# Mutating a minibinder against a DinB-like protein

The target was a DinB-like domain-containing protein from a Dehalococcoidia bacterium.

Target sequence: MPDLATAIAENDASLSELRALVGRLSDADLTHTLGGGWTVASALGHVAFWDMRAAVMADRWKLAGAPSGLNIDDEGVNEALDPLLLTASGRGLATMALAAALAANTAIARLQPELAALGFSEGSVFNTGRHAHRREHIEQIEQALRG

Starting binder: MDDEIEEIIREFFAVLKMLARAAFKEAKKKGNEEGTREAIRKAVKRMFKKFDKDDDDDELDDLFEEFLDEIDEMYDEIKK

Modelled complex:
């Protein structure tokens, strides 16, 4: 299991990677397709949504002093969101992804270590390690823009 | 409806409202405000289906209408 200090460091590193990516994206890049009906902008909106949910859940755990919440069908949520993200596609989604990642990093870093560690457990309602999800979509975007 | 479930739904809606605000600002630039309003309402409806195991939950229906009213208020504010 990764330790908490490593997860916090990787959350910070992946935010820096996301900032660097967004800083390089032109408006034309934001409209570039990724396949599966996504664009670069809508993928960033997808990252923003899940980081903001993580921020909300971390704040809730902190206030409660205990894990709380329900596991949900992530694929079903994504299906509900995708048309909205495509409709809203634009620079605003990229800006939101940066704000959401910072909010998530901040909220997770403020959790008691015992609570943060539960976010790595099987069946956790949200991941306290945000870096893998961010990096998955950063790579998806970079690959599409290379080809 | 369980109070814990209601709180979870409200937290998801808080996240959706942030996304919706950004979406409406973009929609104003593109001239597709009504299409965007409908997309957000559809997203809310689909998410509510995740918590509605029975179509006759009056508390869930009330909460759904509350969220739709907030979306419409936001739409009206952005159109000003």
């Amino acid at each position: 299991m990764p330790d908490l200090a490593t997860a916090i460091a990787e959350n910070d590193a992946s935010l820096s990677e996301l900032r660097a990516l967004v800083g390089r994206l032109s408006d034309a890049d934001l409209t570039h397709t990724l396949g599966g009906g996504w664009t670069v902008a809508s993928a960033l909106g997808h990252v923003a949504f899940w980081d903001m949910r993580a921020a909300v859940m971390a704040d809730r755990w902190k206030l409660a002093g205990a894990p709380s919440g329900l596991n949900i069908d992530d694929e079903g949520v994504n299906e509900a969101l995708d048309p909205l993200l495509l409709t809203a596609s634009g620079r605003g989604l990229a800006t939101m992804a940066l704000a959401a990642a910072l909010a998530a990093n901040t909220a997770i870093a403020r959790l008691q270590p015992e609570l943060a560690a539960l976010g790595f457990s099987e069946g956790s309602v949200f991941n306290t390690g945000r870096h893998a999800h961010r990096r998955e979509h950063i790579e998806q975007i970079e690959q599409a823009l290379r080809g | 409806m369980d109070d814990e479930i209601e709180e979870i739904i409200r937290e998801f809606f808080a996240v959706l409202k942030m996304l919706a605000r950004a979406a409406f600002k973009e929609a104003k630039k593109k001239g597709n405000e009504e299409g965007t309003r409908e997309a957000i309402r559809k997203a809310v409806k689909r998410m509510f289906k995740k918590f509605d195991k029975d179509d006759d939950d009056d508390e869930l229906d009330d909460l759904f209408e509350e969220f739709l009213d907030e979306i419409d208020e936001m739409y009206d504010e952005i159109k000003k």

All structures and outcomes here were computed predictions, and none was tested experimentally.

## Round 1: R46H

With R46H, the binder was predicted to bind about as well as the starting design, which was kept. Arg46, in the binder's second helix, had hydrogen bonded to the backbone of target Glu79 and rested on Ala80. Histidine touched both without that bond, suggesting it was dispensable.

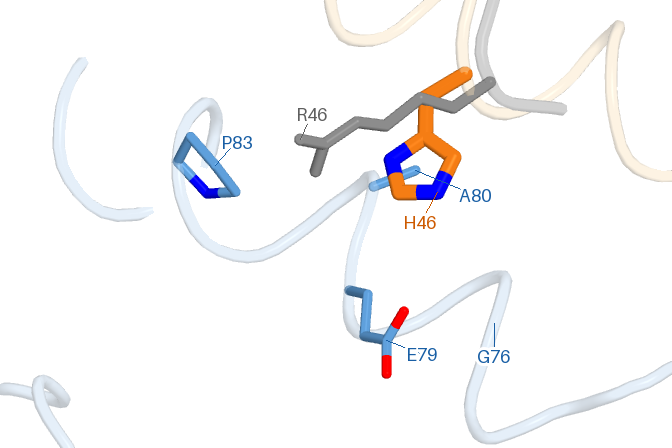
R46H near target Glu79 and Ala80, with the old side chain gray, the new one orange and target residues blue. In every panel, a dashed line is a polar contact in that particular model; the discussion ignores those that don't recur across predictions.

## Round 2: E11L

The computed verdict on E11L was a loss. Glu11, in the binder's first helix, had lain against target Val56 and formed a salt bridge with Arg60. The leucine variant had no reliable pose, but a purely hydrophobic group may have been a poor neighbor for the target's arginines.

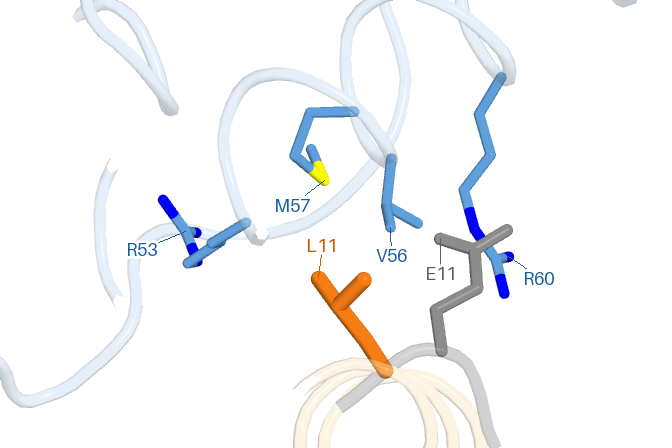
E11L with target Arg53, Val56, Met57 and Arg60.

## Round 3: K30E/F51K

Once K30E/F51K went in, predicted binding became far weaker, and the model could not place the binder confidently. First-helix Lys30 had hydrogen bonded to the backbone of target Ser89, while second-helix Phe51 had covered target Ile72. Glutamate cannot donate that bond, and lysine brings charge to a hydrophobic contact, so either could have been responsible.

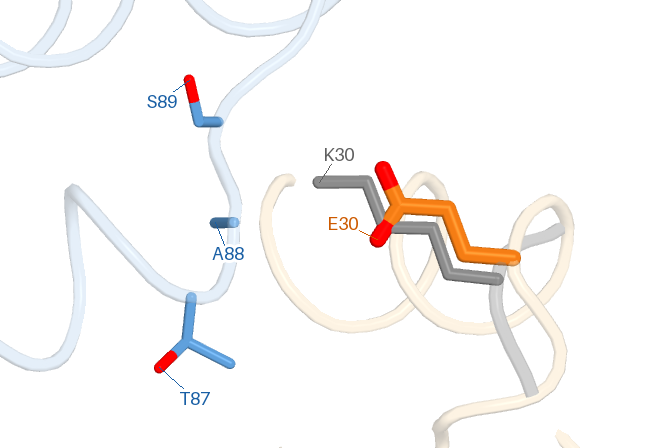
K30E, overlaid on the earlier pose, near target Thr87, Ala88 and Ser89.

## Round 4: E26K

E26K came out far worse than the starting design in the prediction, with no dependable pose. Binder Glu26, in the first helix, had only grazed target Ala88, Ser89 and Gly90. Such faint contacts did not explain the drop, though reversing a charge can have effects at a distance.

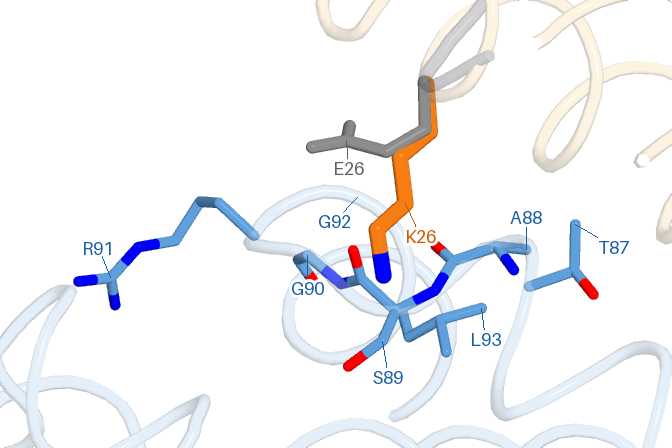
E26K, overlaid on the earlier pose, beside target Thr87 through Leu93.

## Round 5: K50Y

K50Y yielded a binder expected to grip about as firmly, so it was not adopted. Lys50, in the binder's second helix, had sat against target Gly76. Tyrosine kept that contact and added a hydrogen bond to the glycine's backbone, apparently to little benefit.

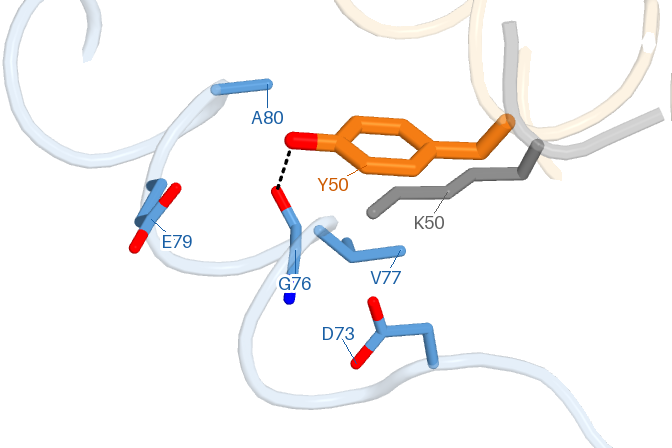
K50Y near target Gly76, Val77 and Glu79.

## Round 6: L19E/A43L

With L19E/A43L, the binder was predicted to bind far worse, and its placement was uncertain. First-helix Leu19 had nestled among target Leu84, Leu85 and Met96, while second-helix Ala43 had just brushed Ala80. Burying a carboxylate in that hydrophobic patch would be costly, and leucine might have crowded position 43, but the two effects could not be separated.

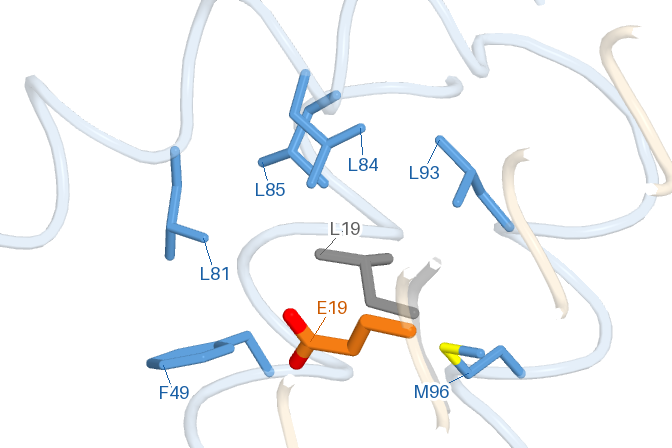
L19E, overlaid on the earlier pose, among target Leu84, Leu85 and Met96.

## Round 7: V15Q

For V15Q, the computed verdict was neutral, and the starting design stayed. Binder Val15, in the first helix, had contacted target Phe49 and Met52. Glutamine kept both and reached Arg53, while binder Met47 lost touch with target Leu81. The site seemed able to accommodate a longer, polar side chain.

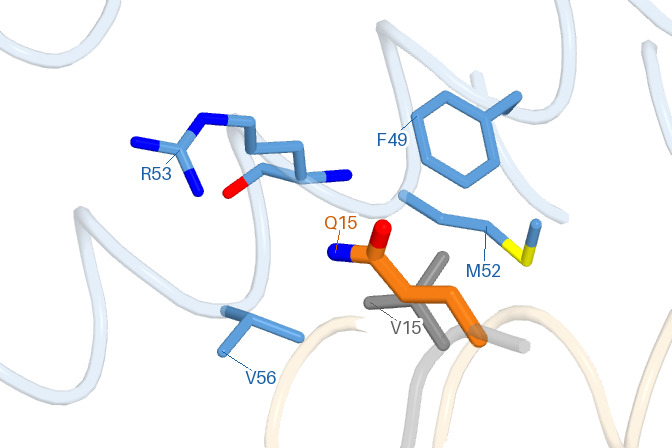
V15Q with target Phe49, Met52 and Arg53.

## Round 8: E11Q

E11Q made the binder neither tighter nor weaker in the model, and was set aside. Glutamine still touched target Val56 but gave up Glu11's contact and salt bridge with Arg60. Taken with round 2, this suggested that polarity mattered more here than that particular charge pair.

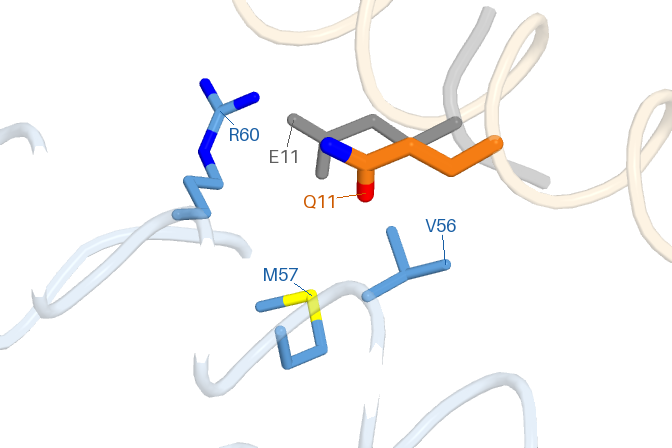
E11Q beside target Val56, Met57 and Arg60.

## Round 9: I8K

I8K was predicted to be far better than the starting design and became the best design so far. First-helix Ile8 had contacted Gly69 and Leu70 in a target loop, whereas lysine touched only Leu70.

The pose also shifted. Binder Glu4 and Glu7 came onto Leu70, and Glu11 left target Val56 and formed a salt bridge with Arg53. Binder Phe12 lost its contacts with Arg53 and Ile72. Lysine can lay its hydrocarbon stem on a leucine while keeping its charge in water, but the gain plausibly came from the whole rearrangement.

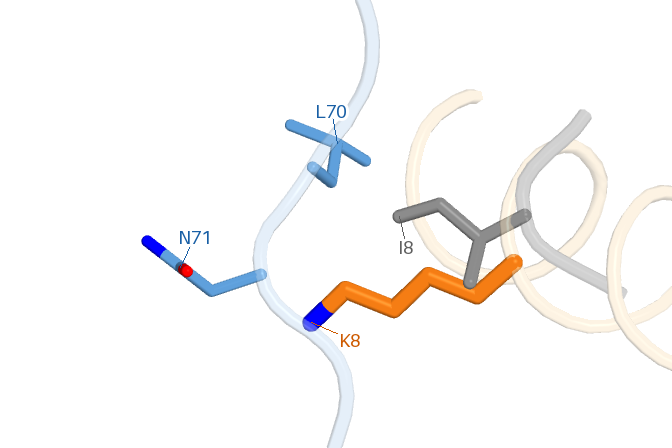
I8K near target Leu70 and Asn71, with the old binder overlaid on the new pose.

## Round 10: L16I

L16I gave a binder with a far weaker predicted grip than the best design so far. First-helix Leu16 had lightly touched target Phe49, Leu81 and Leu84. Isoleucine packed against Phe49, and binder Arg46 lost a hydrogen bond to the backbone of target Ala80. These changes hardly accounted for so large a drop, although branching close to the backbone may have disturbed the binder's own packing.

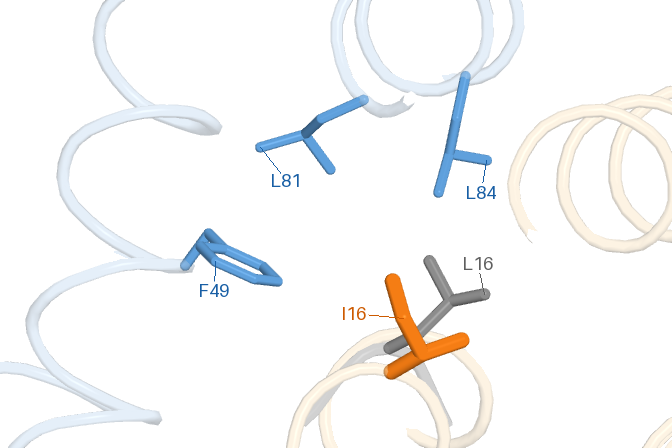
L16I with target Phe49, Leu81 and Leu84.

## Round 11: A43S

With A43S, the binder was predicted to bind better, and the mutation was carried forward alongside I8K. Binder Ala43 had rested on target Leu84, whereas serine hydrogen bonded to the backbone of Ala80 and Leu84. A small hydroxyl group probably suited this close approach to the target helix.

Elsewhere, binder Arg46 moved its backbone hydrogen bond from Ala80 to Glu79. Binder Leu19 gained contact with Met52 and Lys42 with Pro83, while Ala39 left Leu84.

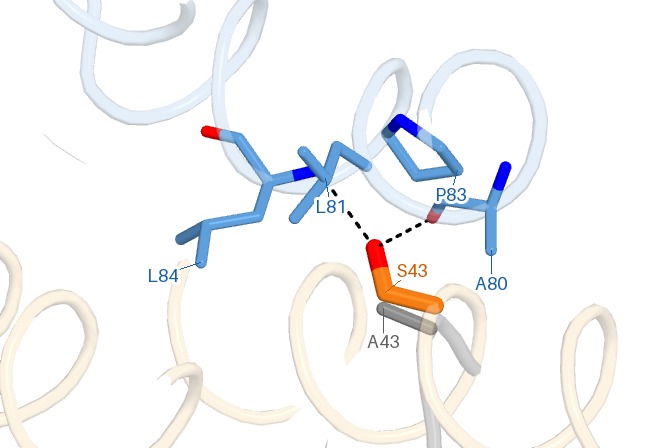
A43S beside target Ala80, Pro83 and Leu84.

## Round 12: K8S

K8S drew a computed verdict of a loss, so lysine stayed. Serine still touched target Leu70, but binder Glu7 no longer did, and binder Phe12 picked up target Trp50, Arg53 and Ile72. This partly resembled the arrangement with Ile8, hinting that lysine's length or charge helped set the favored pose.

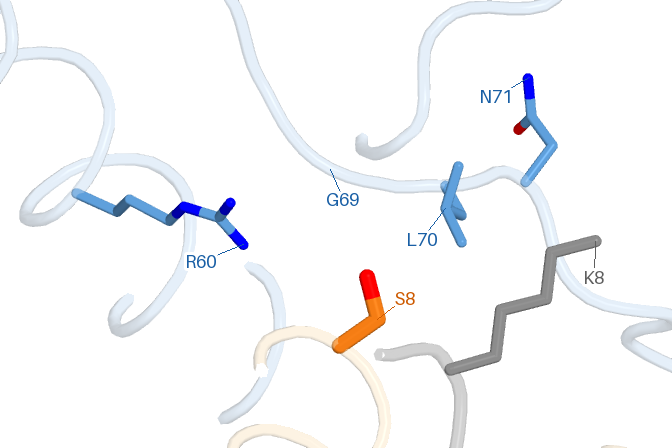
K8S near target Gly69, Leu70 and Asn71.

## Round 13: M47F/K50A

Once M47F/K50A was introduced, modelled binding became far weaker and no convincing pose emerged. In the binder's second helix, Met47 had lain on target Val77 and Ala80, while Lys50 had touched Gly76 and formed a salt bridge with Glu79. A rigid ring might not have fitted where flexible methionine did, and alanine could not reach Glu79. Neither mutation was tested alone.

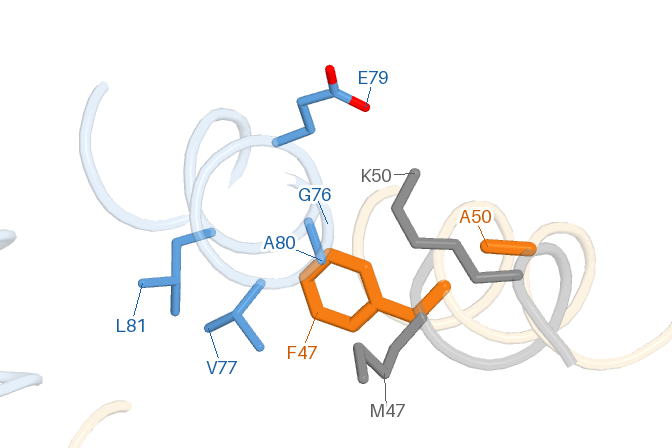
M47F/K50A, overlaid on the earlier pose, with target Gly76, Val77, Glu79 and Ala80.

## Round 14: E4F

Against the best design so far, E4F was predicted to be far worse. Both glutamate and phenylalanine, near the start of the binder's first helix, contacted target Leu70, so the contacts offered no explanation. Acidic residues often stabilize a helix's N-terminal end, and that benefit may have been lost.

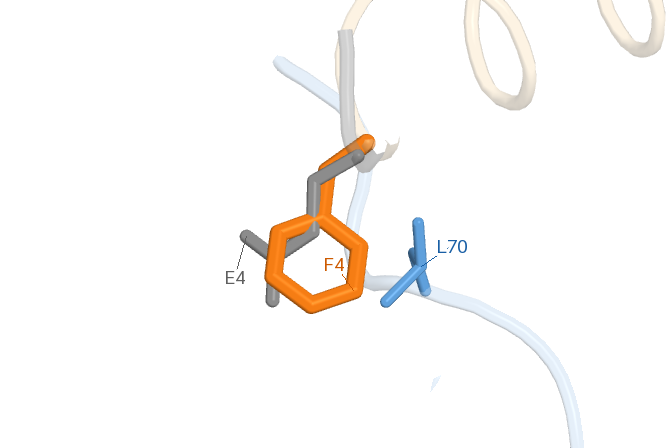
E4F beside target Leu70.

## Round 15: E11D/A23L

E11D/A23L yielded a binder expected to grip more firmly, and both mutations were kept. Binder Asp11 preserved the salt bridge with target Arg53 and added contact with Ile72. Further along the first helix, Ala23 had only skimmed target Leu84 and Ala88, whereas leucine settled against Leu84 and Met96.

Binder Ser43 traded its hydrogen bond to Leu84 for packing, and Arg46 again bonded to Ala80's backbone. Binder Leu19 left Leu84, and Lys42 left Pro83. Both a shorter acid and fuller hydrophobic coverage could have helped, and neither could be credited alone.

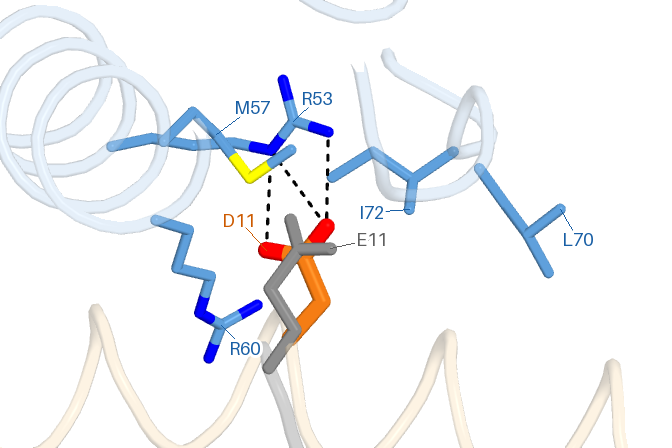
E11D with target Arg53, Arg60 and Ile72.

## Round 16: L19N

With L19N, the binder was predicted to bind worse, so leucine stayed. Binder Leu19 had contacted target Met52, while asparagine touched Met96 instead. Binder Asp11 switched its salt bridge from Arg53 to Arg60 and reached Met57, and Val15 picked up Val56. A polar amide was probably a poor match for the methionines, consistent with the L19E pair in round 6.

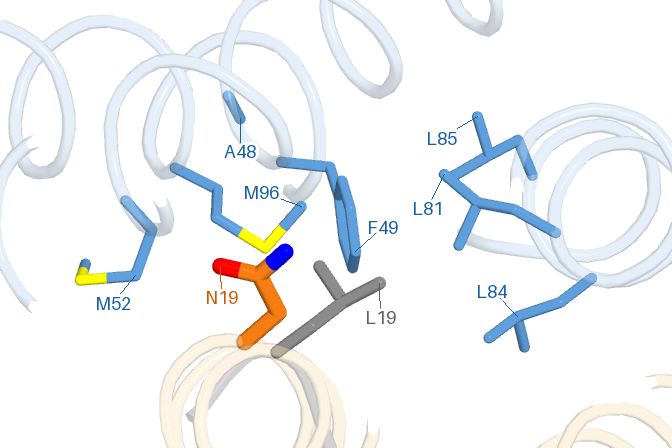
L19N among target Met52, Leu84 and Met96.

## Round 17: V15A/L19N

The computed verdict on V15A/L19N was a loss, and the pair was dropped. Binder Ala15 kept target Phe49 and Arg53 but lost valine's contact with Met52. Asn19 touched both Met52 and Met96, and binder Asp11 gained packing against Arg53. Since L19N had already fared worse alone, alanine evidently did not rescue it, and its own effect remained unclear.

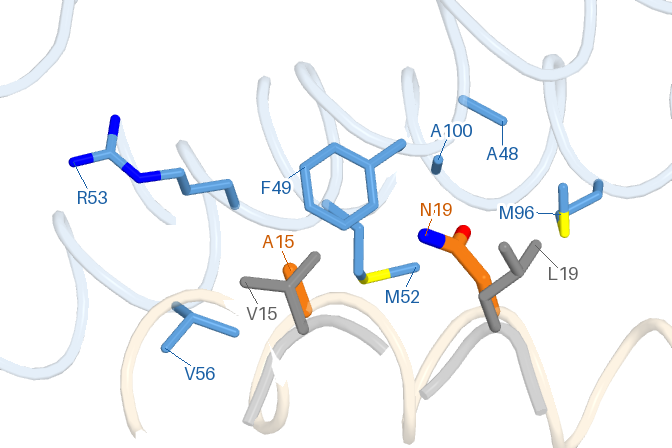
V15A/L19N with target Phe49, Met52, Arg53 and Met96.

## The final design and what the predictions favored

The best design overall carried I8K/E11D/A23L/A43S. It was predicted to bind far better than the starting design, with a confidently modelled interface.

Final binder: MDDEIEEKIRDFFAVLKMLARALFKEAKKKGNEEGTREAIRKSVKRMFKKFDKDDDDDELDDLFEEFLDEIDEMYDEIKK

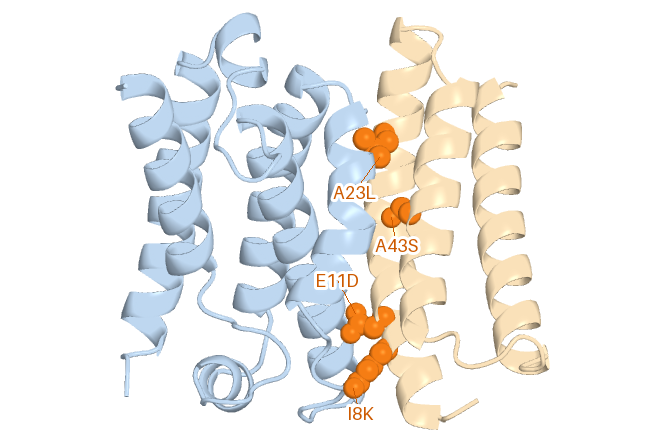
The final complex, with the target pale blue, the binder pale orange and the mutated side chains as orange spheres.

The predictions favored a largely hydrophobic center, with binder Phe12, Val15, Met18, Leu19, Leu23, Ile40 and Met47 covering target Phe49, Met52, Val77, Ala80, Leu84 and Met96. Position 19 did best with leucine, while position 15 tolerated glutamine.

Around that center, they favored polar residues: Lys8 and Glu4 against target Leu70, an acid at position 11 facing Arg53, and a small hydrogen bond donor at position 43 against Ala80's backbone. Binder Arg46 and Lys50 lined the same target helix and, in the starting design, tolerated histidine and tyrosine respectively.

The predictions argued against phenylalanine at binder position 4, serine at 8, leucine at 11, isoleucine at 16, asparagine at 19 and lysine at 26. K30E/F51K, L19E/A43L and M47F/K50A were also disfavored, though only as pairs.